Q: What chemical problem does this site on the BrnT-like toxin pose for a nanobody?

A: It mixes hydrophobic side chains with charged groups and polar backbone, across strands, helices and loops. A binder must cover greasy surface without leaving buried polar atoms unpaired. Every structure and outcome here is computed, and none is measured.

Q: The target sequence is: MRIETTTSARDHGINDAEIRIVVSYPALQVPIAARRAGAAPVLFIGPAGANEPYIEVIADLADASVAVVFHAMMLRRQLVASLGLTALLPKNIYGPQRPQRK

The starting nanobody, our first parent sequence, is: EVQLVESGGGVVQPGGSLRLSCAASGFTISDYVLYWYRQAAGIERELIASIASNGRAMYVDSVKGRFTISRDNSENTMYLQMNSLRAEDTGLYYCAAQGAAGGGSYFDLDNRYWGQGTLVTVSS

In silico complex, binder last:
């Protein structure tokens, strides 16, 4: 499966290599509601390396041959709590948000 | 008007099987992501499985290989087949459904429909 990234996926300082790692080797992946017909978005959560803080990535998987990543940022506590994922993830996984790119 | 109703809970011995159902009324599940949550005594409600509108399923590690989520859009119903049940699977099982998010947020997960729960007890 190819991974393509949109401009918006880079807005929060997560680079393409990190996105590729998280989508390829997630600690969790959770389907989420689509905003438009035909989309099949999935939330991926995981680190880009051993002992690193976790990253949240959203990709549209409507096409089985390609993951189209449109969101990536350092994992937020509120997202984890809102989805009921707290018990499924290790402790000490959060890090500071990175500078927003322009 | 909108309702999710779980059924199929009960008492079963360790190693046994149960099949839970979540029947929807007041809306059609076709474009919804559907979820199963479990709540053990003294613990917050936690996600255990989900299934997207296209049939893509996710499972948490503690149930992988033992539980199977499925949907039948023609019956407007979701299922959870639970095999090889263990004592730690005891709890109240809820279904939830979420449709397309309005506005500009992909993360508005508080707009889910919830069932009232069905009790599963795994004991000797």
């Amino acid at each position: 499966m190819r991974i393509e990234t949109t401009t918006s996926a880079r807005d929060h300082g997560i680079n393409d290599a990190e996105i590729r790692i998280v989508v390829s080797y997630p600690a969790l992946q959770v389907p989420i509601a689509a905003r438009r017909a035909g989309a099949a978005p999935v939330l991926f959560i995981g680190p880009a390396g051993a002992n690193e803080p976790y990253i949240e990535v959203i990709a549209d998987l409507a096409d089985a041959s390609v993951a189209v990543v449109f969101h990536a940022m350092m994992l937020r506590r509120q997202l984890v709590a809102s989805l009921g994922l707290t018990a499924l993830l290790p402790k000490n996984i959060y890090g500071p948000q990175r500078p927003q790119r322009k | 008007e909108v309702q999710l109703v779980e059924s199929g809970g009960g008492v079963v011995q360790p190693g046994g099987s149960l099949r839970l159902s979540c029947a929807a009324s007041g809306f059609t599940i076709s474009d919804y992501v559907l979820y199963w949550y479990r709540q053990a005594a003294g613990i917050e409600r936690e996600l255990i499985a989900s299934i997207a509108s296209n049939g893509r399923a996710m499972y948490v590690d503690s149930v992988k290989g033992r539980f199977t989520i499925s949907r039948d859009n023609s019956e407007n119903t979701m299922y959870l087949q639970m095999n090889s049940l263990r004592a730690e699977d005891t709890g109240l099982y809820y279904c939830a459904a979420q449709g397309a998010a309005g506005g500009g947020s992909y993360f508005d997960l508080d707009n889910r429909y919830w069932g009232q729960g069905t009790l599963v007890t795994v004991s000797s």

Numbering is sequential along each chain, with no antibody scheme. Binder S50, in CDR2, rests against target P31. What does S50K do?

A: It comes out far behind in the prediction, with no reliable pose. Lysine is probably too long for the space beside P31.

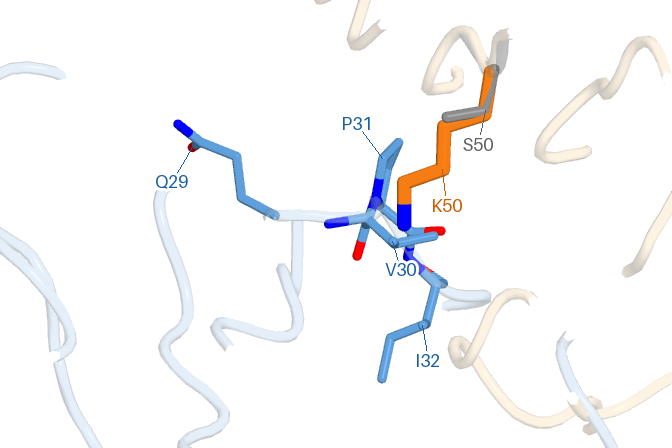
S50K is laid onto the parent's pose near target Q29 to I32, with the old side chain gray, the new one orange and target residues blue. Here and below, any dashes link polar atoms that lie close in one sampled model; the discussion ignores those that don't recur across predictions.

Q: Binder G103, in CDR3, grazes target R35. What about G103Y?

A: The mutant comes out level. Tyrosine finds no steady partner, suggesting its ring goes unused. Elsewhere, binder E44 gains target T86, while binder F107 loses target I58.

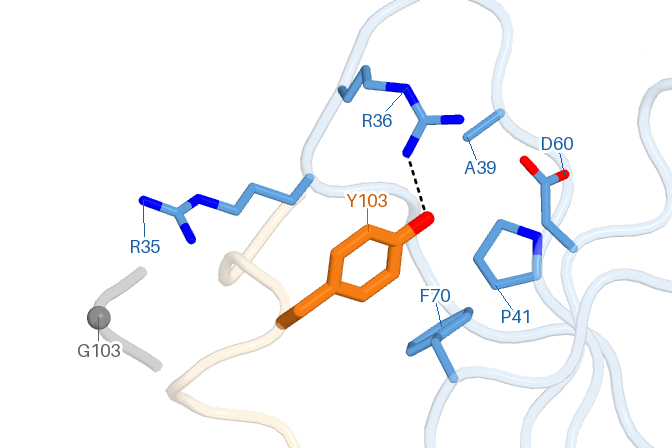
G103Y is shown near target R35, P41 and F70, with the parent laid onto the new pose.

Q: In CDR3, F107 lies against target I58, H71, R76 and L79. How does F107M fare?

A: It ties with the parent sequence. Methionine keeps R76 and L79, and binder Y106 picks up I58, which may compensate.

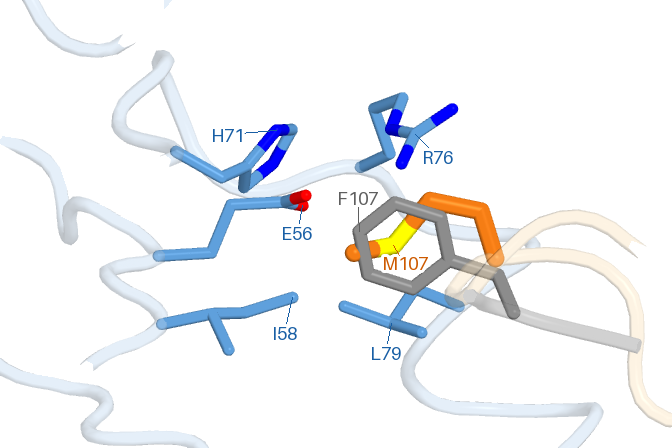
F107M is shown with target I58, H71, R76 and L79.

Q: Back at G103, with its light touch on target R35, what does G103T do?

A: The prediction is level. Like tyrosine, threonine makes no lasting contact, so this position seems to contribute little.

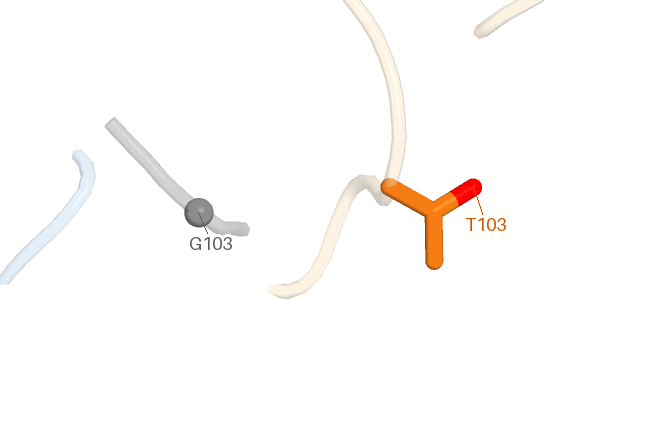
G103T is shown with the parent laid onto the new pose and no target residue near enough to draw.

Q: Binder M58, in CDR2, covers target strand residues Q29, V30 and P31. And M58F?

A: It comes out even. Phenylalanine keeps Q29 and P31 and trades V30 for target V42, apparently giving equivalent hydrophobic cover.

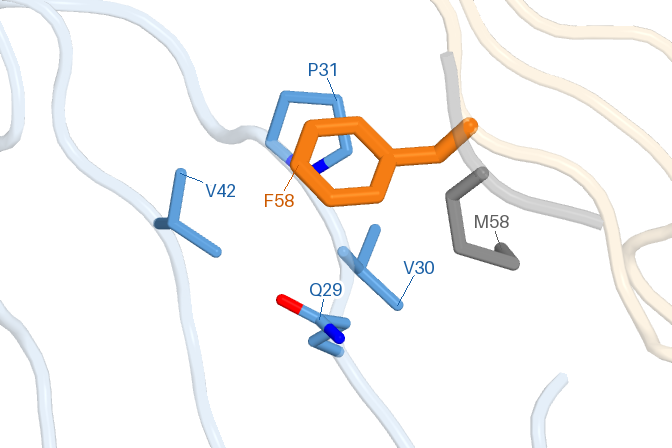
M58F is shown with target Q29, V30, P31 and V42.

Q: What if F107L replaces the ring that meets target I58, H71, R76 and L79?

A: Neither sequence comes out ahead. Leucine contacts target I32, I58 and L79, so an aromatic ring seems dispensable here.

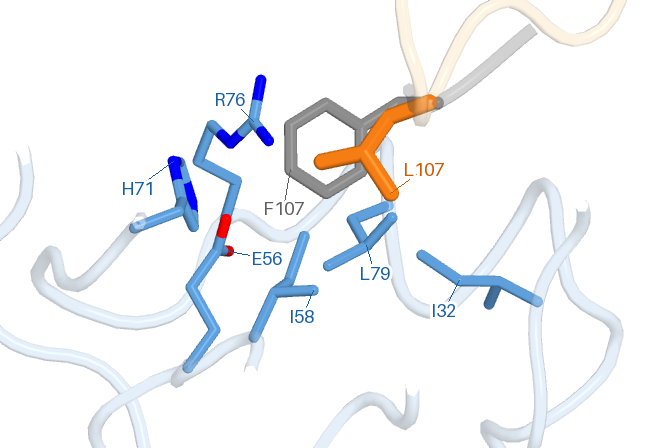
F107L is shown with target I32, I58, H71, R76 and L79.

Q: In CDR3, A101 skims target A33, A34 and R35, while Y106 sits against target I32, R35 and F70. What about A101Q with Y106L?

A: Together they come out level. Glutamine has no steady contact, and leucine retains only I32. The contacts do not explain why that loss is tolerated.

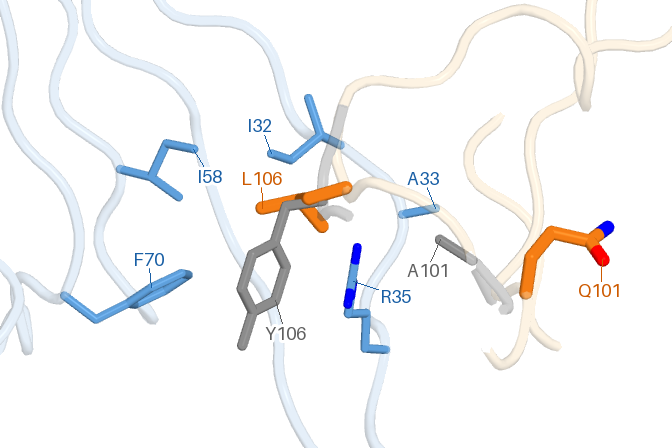
A101Q and Y106L are shown with target I32, A33, R35 and F70.

Q: Binder V33, in CDR1, meets target P31 and I32, and binder S50 also meets P31. How does V33Y with S50W do?

A: This mutant falls far behind in the prediction and cannot be placed with confidence. Large rings may crowd the target strand, though neither mutation can be blamed alone.

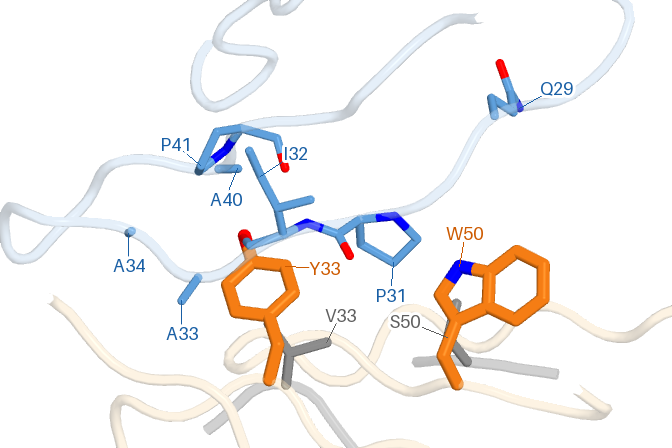
V33Y and S50W are shown with target Q29, P31, I32 and A33.

Q: Binder S105, in CDR3, brushes target R35. What follows from S105K?

A: A tie, so the starting design remains the parent sequence. A backbone hydrogen bond forms with R35, which presumably needs no lysine. Binder E44 gains target T86, and binder M58 loses target V30.

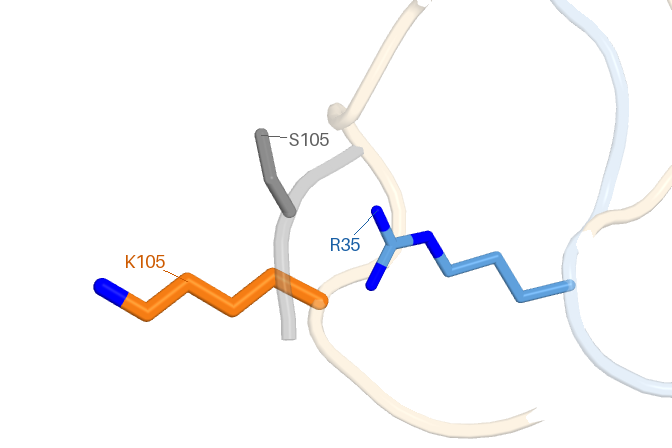
S105K is shown with target R35, the parent laid onto the new pose.

Q: In CDR3, R112 just reaches L83 on a target helix. What does R112L do?

A: It comes out ahead in the prediction and becomes the parent sequence. Leucine only grazes target S82, while binder Q98 gains a hydrogen bond to the target's A33 backbone and binder F107 loses target I58. Removing a charge beside hydrophobic surface may help, but the contacts leave the cause unclear.

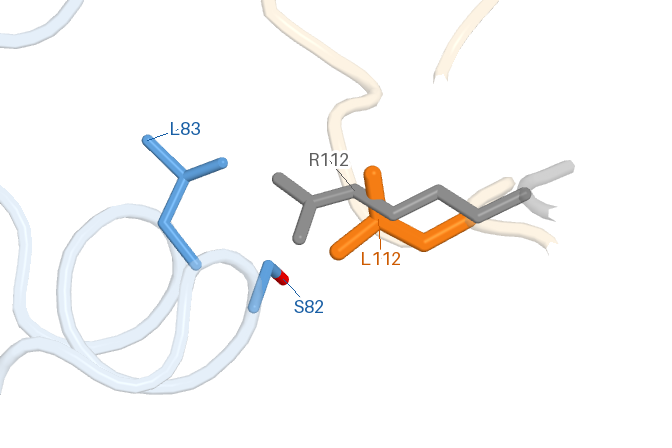
R112L is shown with target S82 and L83.

Q: Binder G104, in CDR3, lightly touches target R35. And G104D?

A: It finishes level with the new parent sequence. Aspartate still only brushes R35, so the opposite charges apparently form no firm salt bridge.

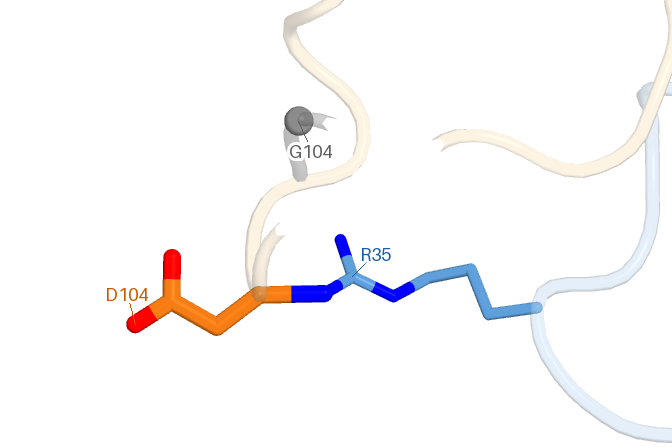
G104D is shown with target R35, the parent laid onto the new pose.

Q: Binder V33 rests on target P31 and I32, and A100 in CDR3 skims target A33 and A34. What about V33D with A100S?

A: The prediction puts the pair far behind, without a dependable pose. Burying aspartate against hydrophobic residues is a plausible cause, although V33D is never seen alone.

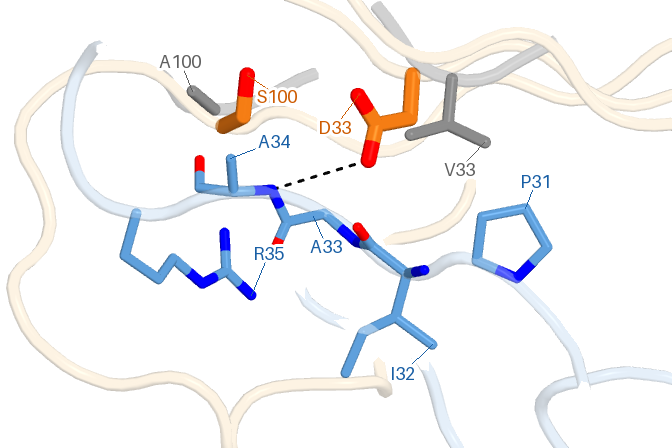
V33D and A100S are shown with target P31 to R35.

Q: Binder F107 now contacts target H71 and R76, and D110 in CDR3 grazes target S82. How does F107P with D110E fare?

A: It comes out even. Proline keeps R76, and glutamate has no steady partner. The original side chains seem to add little in this parent sequence.

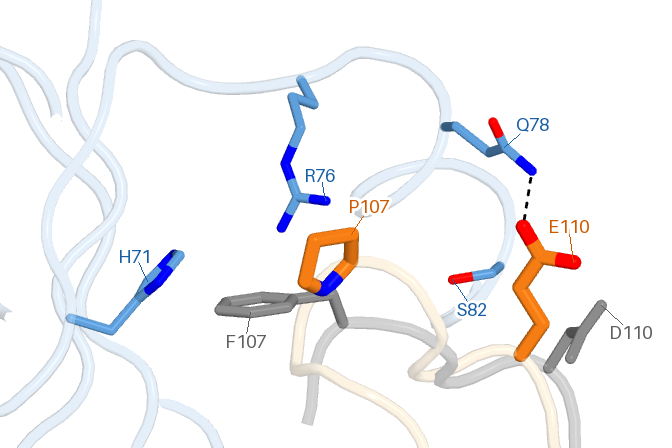
F107P and D110E are shown with target H71, R76, Q78 and S82.

Q: What does D110M make of that same faint contact with target S82?

A: This mutant comes out ahead, and D110M joins R112L in the parent sequence. Methionine reaches target I32, L79 and L83, and binder L109 gains target Q78. A flexible nonpolar chain probably fills a hydrophobic patch between loop and helix that neither acidic residue suits.

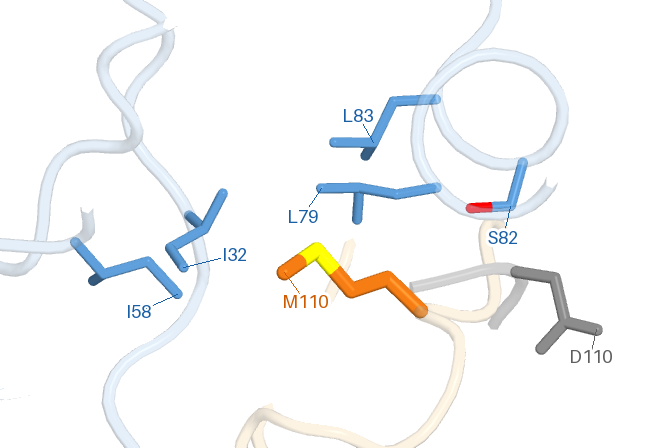
D110M is shown with target I32, L79, S82 and L83.

Q: Here binder F107 lies against target H12, H71 and M73, with a backbone hydrogen bond to target R76. What about F107Q?

A: It comes out behind in the prediction and is dropped. Glutamine merely brushes R76, binder M110 loses target I32 and L79, and binder L109 shifts from target Q78 to L79. The mutation may unsettle the neighbouring stretch of CDR3.

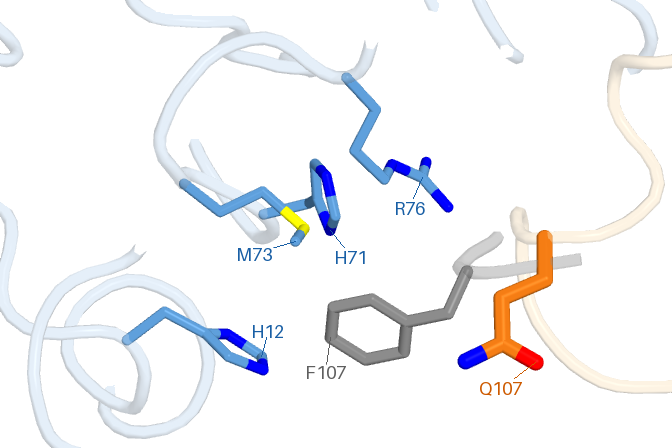
F107Q is shown with target H12, H71, M73 and R76.

Q: In CDR1, Y35 touches target V30 and hydrogen-bonds to the target's P31 backbone, while A52 in CDR2 just reaches P31. And Y35L with A52Y?

A: They land far behind in the prediction, with no trustworthy pose. Leucine cannot make that hydrogen bond, and the new tyrosine may crowd P31. Either or both could be responsible.

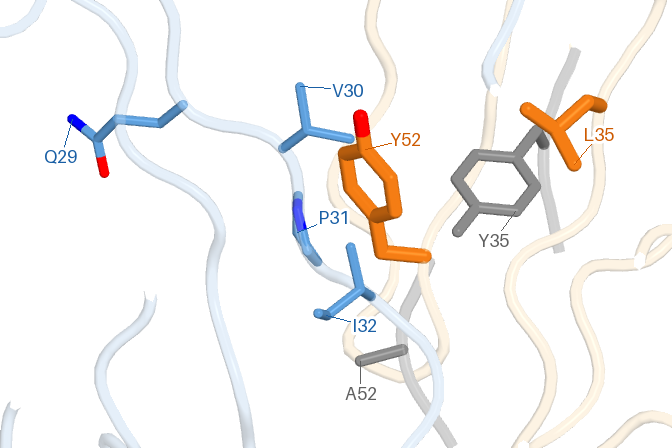
Y35L and A52Y are shown with target Q29 to I32.

Q: Binder M58 now spans target Q29, V30, P31 and V42. What does M58A do?

A: It comes out behind, so methionine stays. Alanine only skims Q29 and P31. Since phenylalanine is tolerated, the position seems to need hydrophobic bulk.

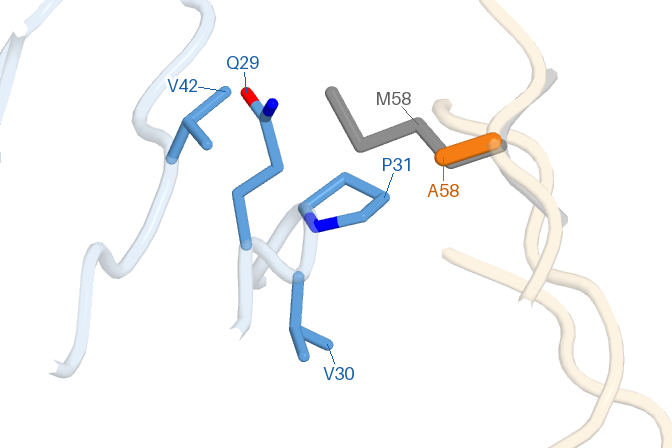
M58A is shown with target Q29, V30, P31 and V42.

Q: In CDR3, Q98 touches target A33 and hydrogen-bonds to its backbone. Binder F107 still meets target H12, H71, M73 and R76. How does Q98L with F107N fare?

A: The pair comes out ahead in the prediction, and both are kept. Leucine lies against target I32 and A33, while asparagine hydrogen-bonds to H71 and retains the backbone bond to R76. Binder Y106 gains a bond to the A33 backbone, target L79 passes from binder M110 to L109, and binder M58 loses target V30. Leucine may extend the hydrophobic cover, and asparagine may fit where the longer glutamine does not, but their effects cannot be separated.

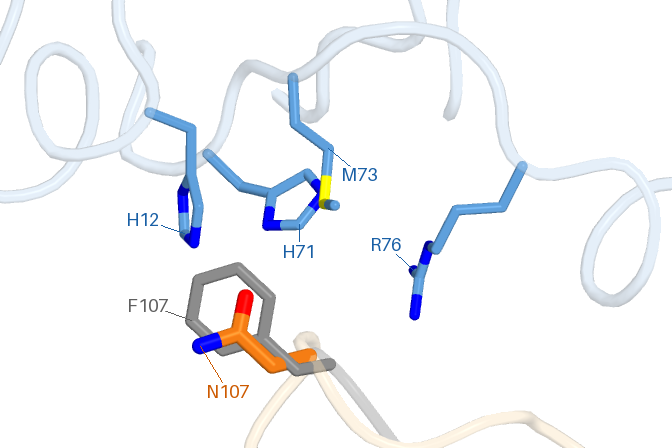
F107N is shown with target H12, H71, M73 and R76.

Q: Which design is best overall?

A: The one carrying Q98L, F107N, D110M and R112L, all in CDR3. It comes out far ahead of the start, with a confidently predicted interface. Its sequence is: EVQLVESGGGVVQPGGSLRLSCAASGFTISDYVLYWYRQAAGIERELIASIASNGRAMYVDSVKGRFTISRDNSENTMYLQMNSLRAEDTGLYYCAALGAAGGGSYNDLMNLYWGQGTLVTVSS

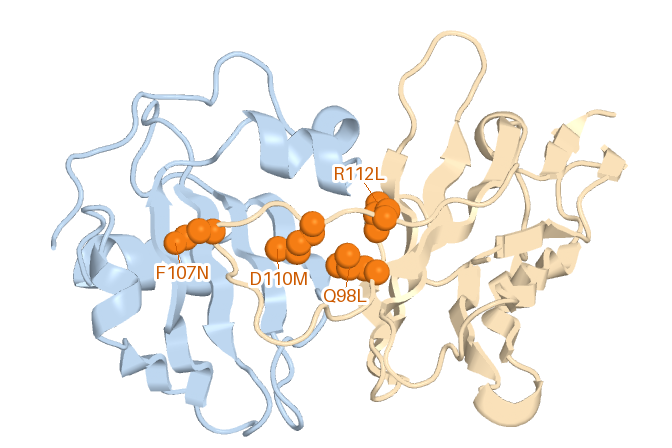
The final complex is shown with the target pale blue, the binder pale orange and side chains that differ from the start as orange spheres.

Q: So what does this target want from a binder?

A: Along target Q29 to I32, the predictions favor a close fit: compact, uncharged residues at binder positions 33 and 50, Y35 bonding to the backbone, and a large hydrophobic side chain at 58. Around target L83 to L88, binder Y37 supplies a hydrogen bond and binder L47 and V60 give nonpolar cover, though no mutant tests these framework residues.

In CDR3, the predictions favor nonpolar side chains at 110 and 112, next to target L83, and L98 by target I32 together with N107 bonding to target H71. Binder residues 104 to 106 meet target R35 largely through backbone hydrogen bonds, and the side chains tried from 103 to 106 bring no gain.

The predictions disfavor trimming binder position 58, placing glutamine at 107 alongside M110, and above all the mutants that bring bulk or charge to positions 33, 50 or 52, around target P31.